The target is a DUF2442 domain-containing protein from Bacillota, possibly a single domain of it.

Target sequence: MAKISYVATCADPEGGTLGTLLDIHFHNGQVLLLSLKSKQDDPDFLRLYRNGKLSFPETDGEGIYWRDGPRLSLSEVMEMARET

Starting antibody Fv, numbered sequentially along each chain: VH: DVQLQESGPGLVKPSQSLSLTCSVTGYSIADDGQLNWIRQFPGNKLEWMGYIDYEGDTEYNPSLKNRVSITRDTSKNQFFLKLNSVTAEDTARYYCTRFELFGLYWGQGTLVTVSA VL: DIVMTQSQKFMSTSVGDRVSITCKASQNIGRQLAWYQQKPGQSPKLLIYSASYLQTGVPDRFTGSGSGTDFTLTINNMKSEDLADYFCQQLRNYPFTFGAGTKLELK

Predicted complex (target, then binder):
């Protein structure tokens, strides 16, 4: 599995509670737009949404995280993508 | 549908305190959001002054440390700026803003002049 | 503090031109950058978020690019209504600092 190069956020055109897609770019040039709908009842993600920090994900290449917040491993990202 | 409107005195004397109110309509400030004060100097330079969030937590620009405070009254759906010990260098247009997921939504701004 | 540098204060341009405005961060900010447009007498208006995504209602002649420290706002097919001040803002760390702005003017 290629490592994550960078992650950004964009508006989810279908809306939803969190209203956000993760725009994940891998070092091999692949792109994944990941829905956060599976996290809409997660209290850590709801807090990120309500305090405006959901839009600021970071990556170490092997996952996506928010400072003082949750982490999504690469395997969790891929599992979330299969569920959509 | 969210609107922000600044209000307060347009003229403040040096060494006094500047106090501004932002009135918010279209949502409850107790429910979500990060509410900011930003000022724009003559010559167009912008400076983020600080925020208060939906839980009442604040963060301030270190350049203004000890002079700035941001408070709110959730029953009136308002938040406030207080800037102490003002000088002519604090003359600016003051904006209240709301950070939504992707960026800032700005009020119209109110001009505050600091002059003897 | 993260310093945001817009090296051109003024840019002279013509209707129909392609214009590129640059913004450089003093340290890596990932893609946590917004671009704002401010017309005379108006409040700033969000154009681009997350370095490259257009805010709703922004014409597609505006594009944003870059990550890390070097960012560009490009206006393709410049129109007279695009004459304004343009500011970048980093959203990586407090204080959320702005560039000094770039003013577009007609030749």
């Amino acid at each position: 599995m290629a490592k994550i190069s960078y992650v950004a956020t964009c508006a989810d055109p279908e809306g939803g509670t969190l209203g956000t897609l993760l725009d994940i770019h891998f070092h091999n040039g692949q792109v994944l737009l990941l829905s956060l709908k599976s996290k809409q009842d997660d209290p850590d993600f709801l807090r990120l949404y309500r305090n405006g920090k959901l839009s600021f994900p970071e990556t170490d290449g092997e996952g996506i995280y928010w400072r003082d917040g949750p982490r999504l491993s690469l395997s969790e990202v891929m599992e979330m993508a299969r569920e959509t | 549908d969210v609107q922000l409107q600044e209000s307060g005195p347009g003229l403040v004397k040096p060494s006094q305190s500047l106090s501004l109110t932002c009135s918010v309509t279209g949502y409850s400030i107790a429910d979500d959001g990060q509410l900011n004060w930003i000022r724009q100097f003559p010559g167009n330079k912008l400076e983020w002054m600080g925020y208060i969030d939906y839980e009442g937590d604040t963060e301030y620009n270190p350049s203004l440390k000890n002079r700035v405070s941001i408070t709110r009254d959730t029953s009136k759906n308002q938040f406030f700026l207080k800037l102490n010990s003002v000088t002519a260098e604090d003359t600016a247009r003051y904006y209240c803003t709301r950070f939504e997921l992707f960026g800032l939504y700005w009020g119209q701004g109110t001009l505050v002049t600091v002059s003897a | 503090d993260i310093v945001m540098t817009q090296s051109q204060k003024f840019m002279s341009t013509s209707v129909g031109d392609r214009v590129s405005i640059t913004c450089k961060a003093s340290q890596n900010i990932g893609r946590q950058l917004a671009w704002y447009q401010q017309k005379p007498g108006q409040s700033p208006k969000l154009l681009i978020y997350s370095a490259s995504y257009l805010q709703t209602g922004v014409p597609d002649r505006f594009t944003g690019s870059g990550s890390g420290t070097d960012f560009t706002l490009t206006i393709n097919n410049m129109k007279s209504e695009d004459l304004a001040d343009y500011f970048c803002q980093q959203l990586r760390n407090y204080p959320f600092t702005f560039g000094a702005g770039t003013k577009l003017e007609l030749k």

All structures and binding effects described here are computed predictions, and none has been measured.

If we introduce heavy Tyr54Trp, light Arg92Leu and light Tyr94Thr into the starting design, the first incumbent, what we see is far looser predicted binding. In the incumbent, heavy Tyr54 in CDR-H2 rests against the target helix at Arg50 and Asn51, light Arg92 forms a salt bridge with target Glu58, and light Tyr94 grazes target Lys53. The variant cannot be placed reliably, so the larger ring and the removed charge are only possible causes.

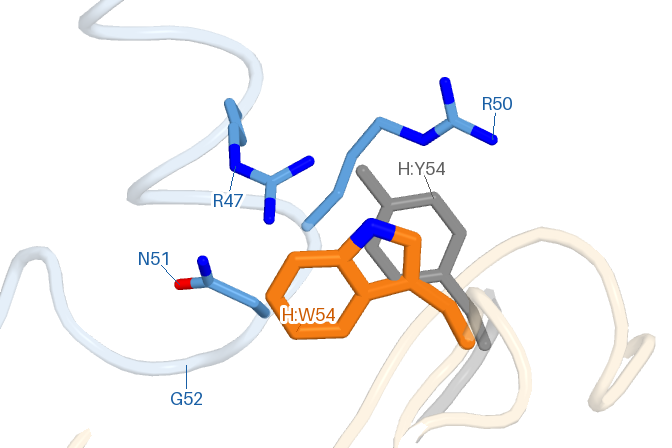
Heavy Tyr54Trp, laid onto the incumbent's pose near target Arg47, Arg50 and Asn51, with the old side chain gray, the new one orange and target residues blue. These views use one predicted model apiece and draw its polar contacts as dashes; only those that persist from model to model count as bonds in the text.

Under heavy Tyr54Ile, light Ser50Ile and light Tyr53Glu, predicted affinity for the target goes down sharply. In the incumbent's CDR-L2, Ser50 hydrogen-bonds to target Thr9, and Tyr53 to target Asp23. The model's pose is uncertain, but isoleucine lacks serine's hydroxyl, and glutamate could repel Asp23. Heavy position 54 also loses its ring.

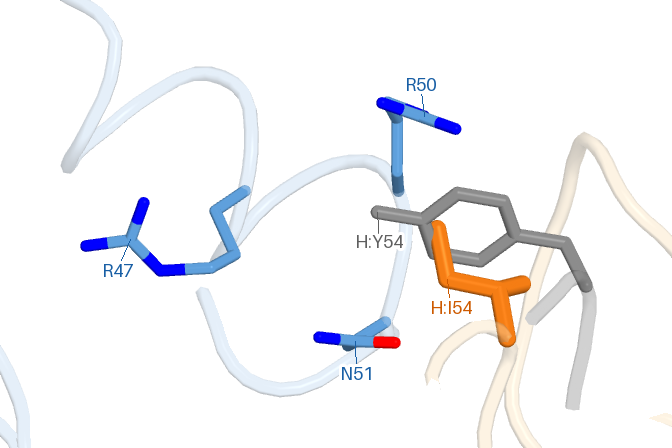
Heavy Tyr54Ile beside target Arg47, Arg50 and Asn51.

The modeled interaction between the target and the heavy Tyr54Asp, heavy Phe99Asp, light Arg31Ile variant suffers greatly. Heavy Phe99 in CDR-H3 originally lies against target Gly52 and Phe56, and light Arg31 against target Tyr6 and Ala8. No dependable pose emerges. Replacing interface rings with aspartates plausibly sacrifices nonpolar contact and puts charges where they would have to shed water.

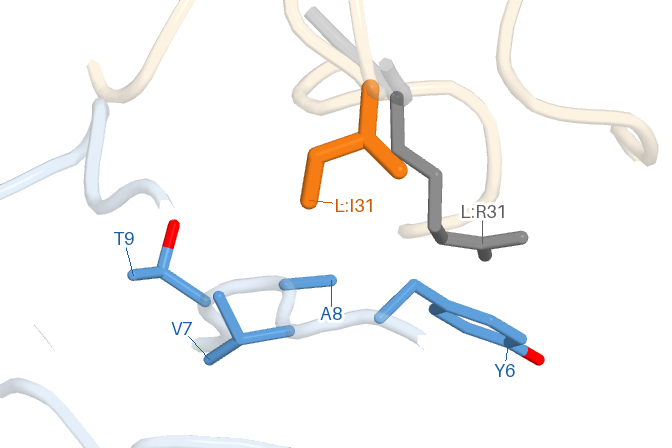
Light Arg31Ile, laid onto the incumbent's pose near target Tyr6, Val7, Ala8 and Thr9.

What is modeled in this case is heavy Asp32Gln with light Gln32Val and light Leu91Met, which appear to leave binding essentially unaffected. Heavy residue 32 now only brushes target Arg50, and light Val32 gives up the glutamine's contact with target Phe56, including a backbone hydrogen bond. Light Met91 meets Phe56 as leucine did. The lost contacts seem dispensable in this combination.

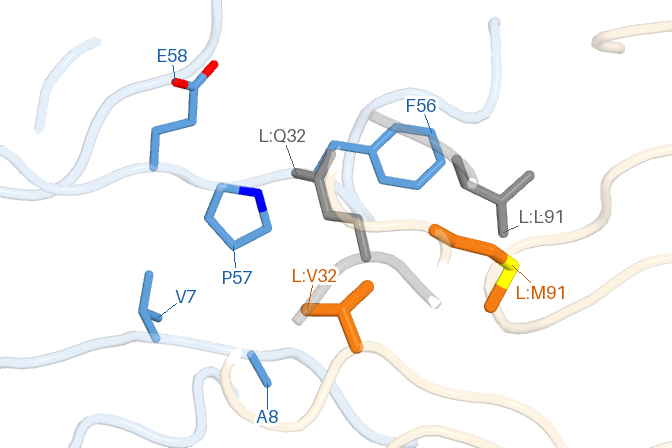
Light Gln32Val and Leu91Met near target Phe56, Pro57 and Glu58.

Heavy Tyr54Arg with light Tyr49Gln is predicted to be strongly unfavorable for binding. Light Tyr49, a framework residue, normally touches target Cys10 and hydrogen-bonds to the backbone of target Ala11. Glutamine lacks its flat surface, while heavy Arg54 would bring positive charge toward target Arg47 and Arg50. With the pose unresolved, both explanations are tentative.

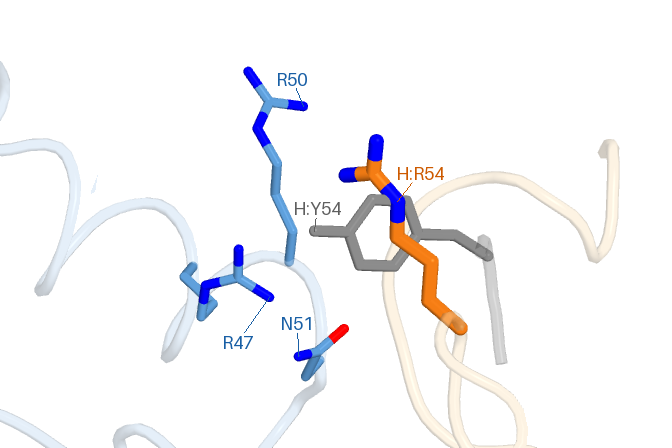
Heavy Tyr54Arg beside target Arg47, Arg50 and Asn51.

If we introduce heavy Leu101Phe and light Arg31Thr, what we see is looser predicted binding. Heavy Leu101 in CDR-H3 sits against target Tyr49 and Leu54 and makes a backbone hydrogen bond with target Ser55. A rigid ring may fit poorly there, and light Thr31 may be too short to reach target Tyr6 and Ala8, but the placement is too uncertain to tell.

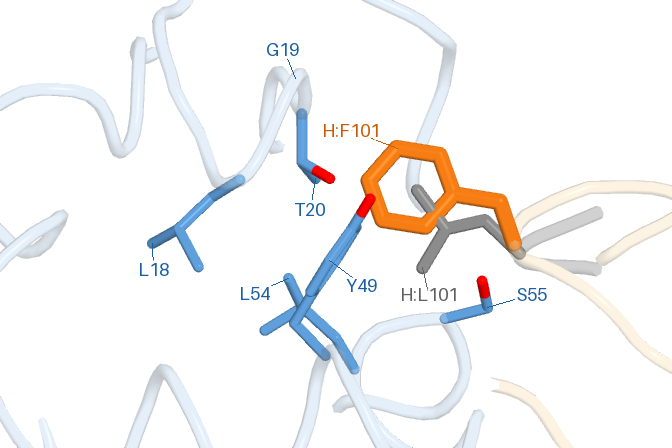
Heavy Leu101Phe among target Leu18, Tyr49, Leu54 and Ser55.

Under heavy Asp31Arg, heavy Asp53Gln and light Gln32Met, computed affinity goes down steeply. In the incumbent, heavy Asp31 makes a backbone hydrogen bond with target Arg50, heavy Asp53 skims target Asn51, and light Gln32 engages target Phe56. No trustworthy pose is found. Since an earlier design tolerates valine at light 32, the likelier cause is the loss of negative charge facing a basic part of the target.

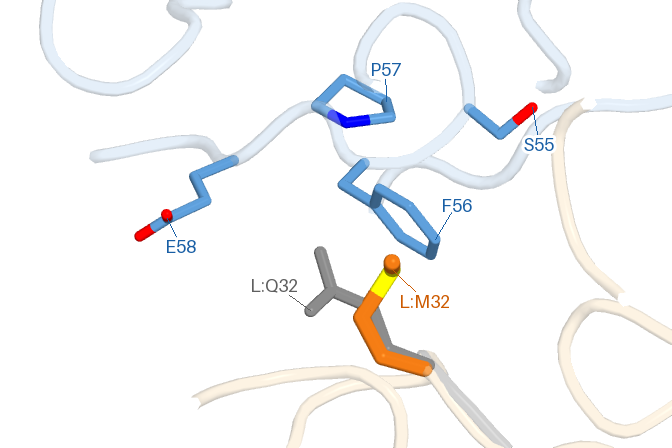
Light Gln32Met, laid onto the incumbent's pose near target Ser55, Phe56, Pro57 and Glu58.

The predicted interaction between the target and the heavy Asp32Glu, light Asn93Ser variant is largely unaffected. Heavy Glu32 preserves both the charge and the contact with target Arg50. Light Ser93 loses asparagine's hydrogen bond to target Arg67, which apparently contributes little. The starting design remains the incumbent.

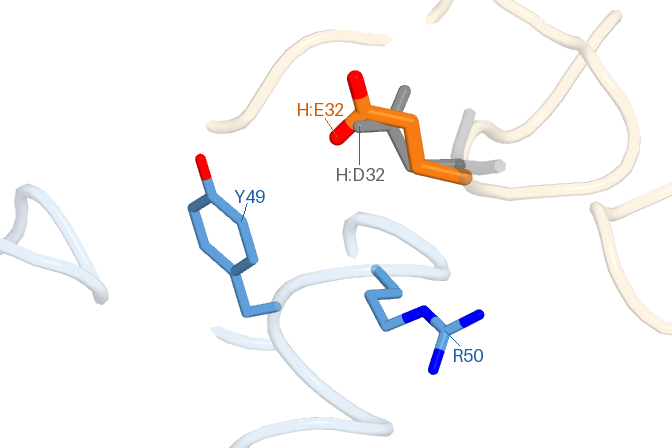
Heavy Asp32Glu beside target Tyr49 and Arg50.

Modeled next are heavy Tyr54Phe, heavy Leu101Lys and light Tyr94Arg, which appear to enhance binding greatly. Heavy Phe54 keeps the ring against target Arg50 and Asn51. Heavy Lys101 loses target Leu54 but retains the Tyr49 contact and the backbone bond to Ser55. Light Arg94 reaches target Phe56, where tyrosine only grazed Lys53.

The pose also shifts. Heavy Tyr51 now meets target Lys53, and heavy Asp53 forms a salt bridge with that lysine and contacts target Asn51. Light Arg31, Gln32 and Tyr49 lose contact with target Tyr6, Phe56 and Cys10, respectively. The gain may come from this reseating and cannot be assigned to one mutation. This design becomes the incumbent.

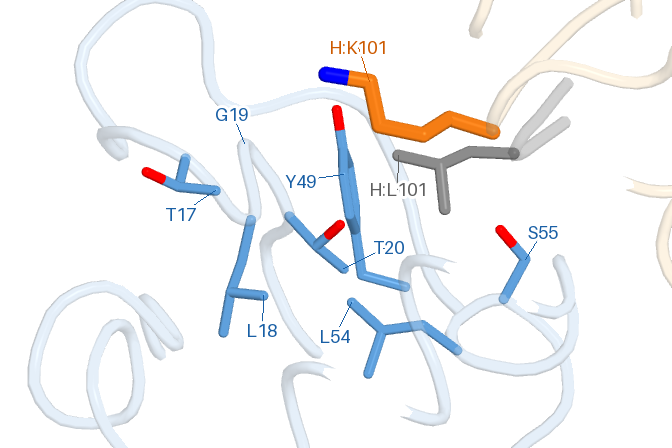
Heavy Leu101Lys among target Leu18, Tyr49, Leu54 and Ser55.

Heavy Phe99Ile with heavy Phe102His is predicted to be highly unfavorable for binding. In the incumbent, heavy Phe99 covers target Gly52 and Phe56, while heavy Phe102 lies along target Thr9, Cys10, Ala11 and Thr20. The variant has no well-defined pose. These surfaces may need broad nonpolar rings, which branched isoleucine and polar histidine imitate poorly.

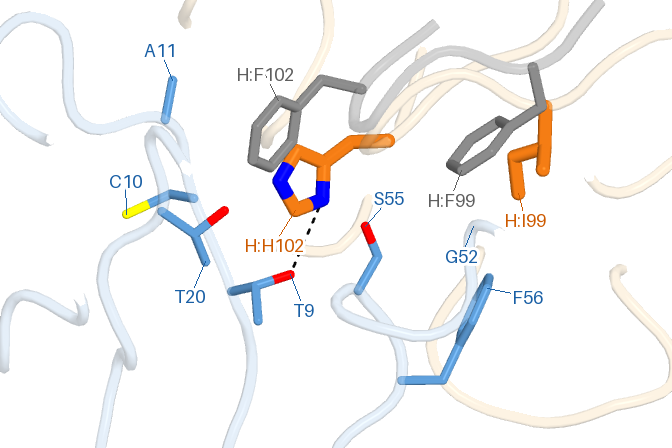
Heavy Phe99Ile and Phe102His near target Thr9, Cys10, Ala11, Thr20, Gly52 and Phe56.

If we introduce light Tyr53Phe and light Asn93Thr, what we see is tighter predicted binding. In the shifted pose, light residue 53 rests on target Ala11 and Pro13, both before and after mutation. These nonpolar neighbors may suit a ring without a hydroxyl. Neither residue at light 93 makes a lasting contact, so the contacts alone do not explain the gain. Both mutations are carried into the new incumbent.

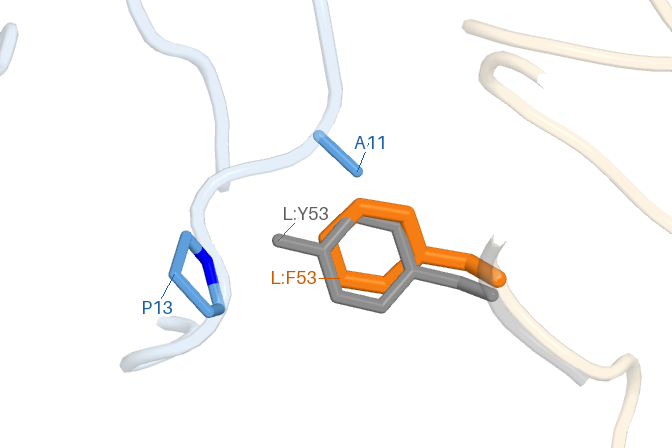
Light Tyr53Phe beside target Ala11 and Pro13.

Under heavy Asp32Glu, Gln34Arg and Phe54Ser, predicted affinity goes down sharply. Heavy Glu32 still touches target Arg50, and heavy Arg34 keeps glutamine's hydrogen bond to the backbone of target Gly52 while adding contact with Phe56. Heavy Ser54, however, scarcely reaches target Arg50 and Asn51. Heavy Glu55 gains a hydrogen bond to Asn51, and heavy Tyr51 leaves target Lys53. The missing ring is a plausible cause, as is the added positive charge.

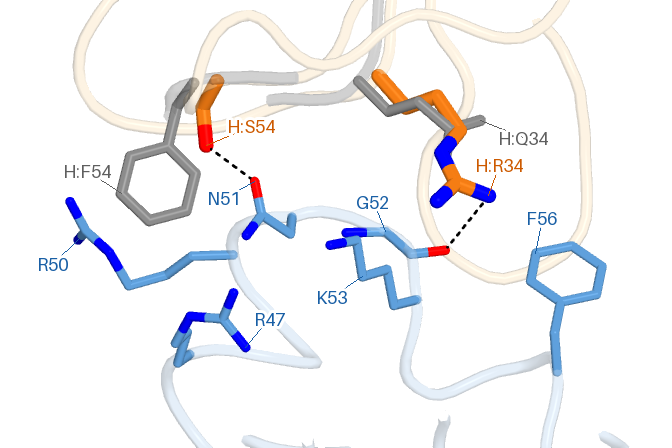
Heavy Gln34Arg and Phe54Ser near target Arg50, Asn51, Gly52, Lys53 and Phe56.

The computed interaction between the target and the heavy Asp32Glu, light Leu91Tyr, light Arg94Pro variant is about the same as the incumbent's. Heavy Glu32 again holds target Arg50. Light Tyr91, like leucine, grazes target Phe56 and now also Ser55. Light Pro94 and heavy Phe99 lose Phe56, and heavy Gln34 loses its bond to target Gly52. Possibly offsetting this, heavy Glu59 forms a salt bridge with target Arg67, and light Arg92 hydrogen-bonds to the backbone of target Pro57. The incumbent stays.

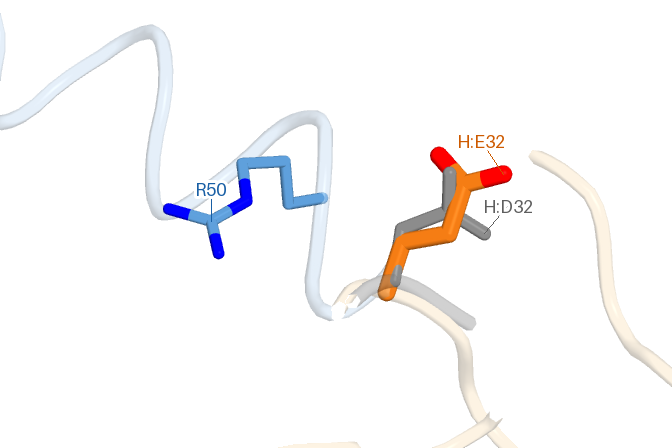
Heavy Asp32Glu beside target Arg50.

Here the model carries heavy Asp32Leu, light Arg92Leu and light Phe96Tyr, which appear to impair binding severely. Heavy Leu32 disengages from target Arg50, and light Tyr96 from target Phe56. Light Leu92 trades arginine's hydrogen bond to the backbone of target Val7 for contact with Tyr6 and His25. Heavy Tyr51 and Asp57 both release target Lys53, and heavy Gln34 releases Gly52. The new nonpolar contact seemingly cannot offset such widespread losses.

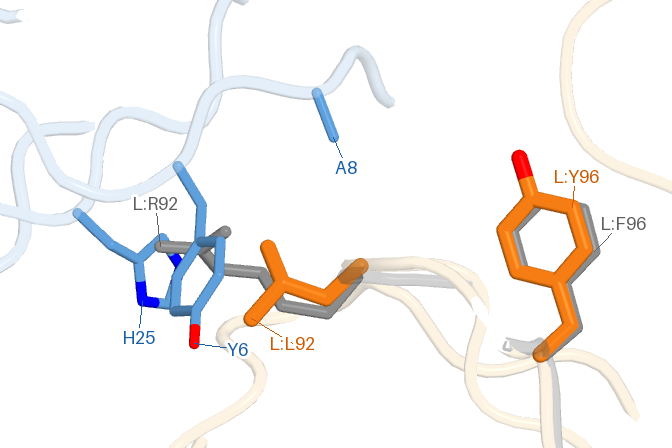
Light Arg92Leu and Phe96Tyr, with the old binder laid onto the new pose, near target Tyr6, Ala8 and His25.

Heavy Glu100Asn with light Leu91Tyr and light Pro95Ser is predicted to be favorable for binding. Heavy 100 and light 95 have no persistent target contact before or after, so any effect is probably indirect, perhaps through loop shape. Light Tyr91 lightly touches target Ser55 and Phe56. As in the other Tyr91 design, heavy Glu59 pairs with target Arg67, light Arg92 bonds to target Pro57, and heavy Gln34 loses target Gly52. This time light Arg94 is retained, and heavy Phe99 keeps target Phe56 and adds Ser55, which may explain the difference, although heavy Phe102 leaves target Thr20. This design becomes the incumbent.

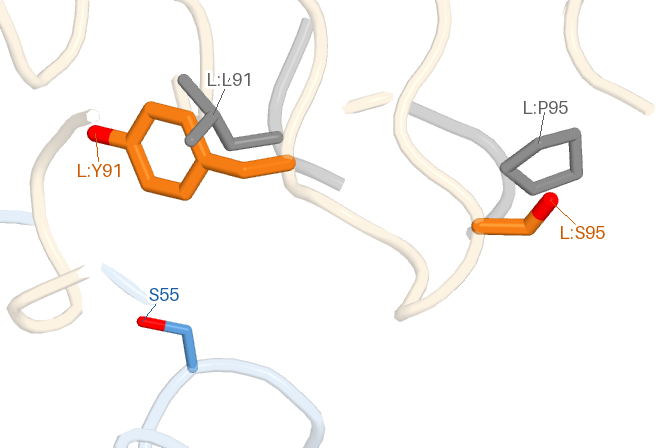
Light Leu91Tyr and Pro95Ser, shown with target Ser55.

This last incumbent is the best design overall, with a confidently modeled interface and far stronger predicted binding than the start. It carries heavy Tyr54Phe, Glu100Asn and Leu101Lys, and light Tyr53Phe, Leu91Tyr, Asn93Thr, Tyr94Arg and Pro95Ser.

Final sequence: VH: DVQLQESGPGLVKPSQSLSLTCSVTGYSIADDGQLNWIRQFPGNKLEWMGYIDFEGDTEYNPSLKNRVSITRDTSKNQFFLKLNSVTAEDTARYYCTRFNKFGLYWGQGTLVTVSA VL: DIVMTQSQKFMSTSVGDRVSITCKASQNIGRQLAWYQQKPGQSPKLLIYSASFLQTGVPDRFTGSGSGTDFTLTINNMKSEDLADYFCQQYRTRSFTFGAGTKLELK

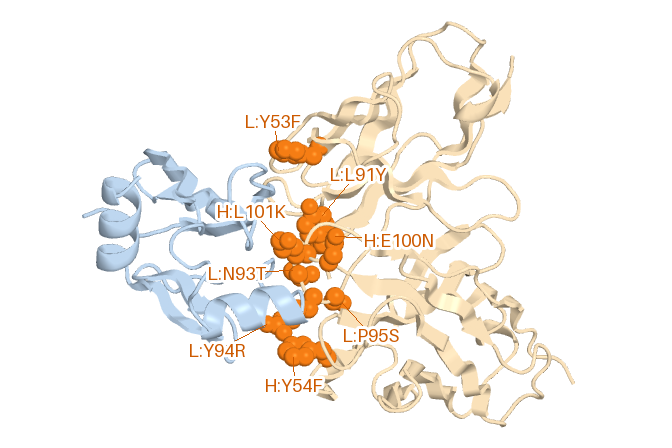
The final complex, with the target pale blue, the binder pale orange and side chains that differ from the start as orange spheres.

Because every design combines mutations, preferences at single positions are inferences. Against the target's basic helix and loops, the predictions favor an acidic heavy chain: Asp31 and Asp32 (or Glu32) at target Arg50, Glu55 at Arg47, Asp53 and Asp57 at Lys53, and Glu59 at Arg67. They also favor a phenyl ring at heavy 54, against target Arg50 and Asn51, and phenylalanines at heavy 99 and light 96, around target Phe56. Light Arg94 joins these rings despite lying near the like charges of target Lys53 and Arg67, and flexible heavy Lys101 fits beside target Tyr49.

Along the target stretch from Tyr6 to Pro13, the predictions favor hydrogen-bonding side chains at light 28, 32, 50 and 92, with rings at heavy 102 and light 49 and 53 around target Ala11. They argue against tryptophan or nonaromatic residues at heavy 54, replacing the CDR-H3 phenylalanines, leucine at light 92, and adding positive charge to CDR-H1 or CDR-H2.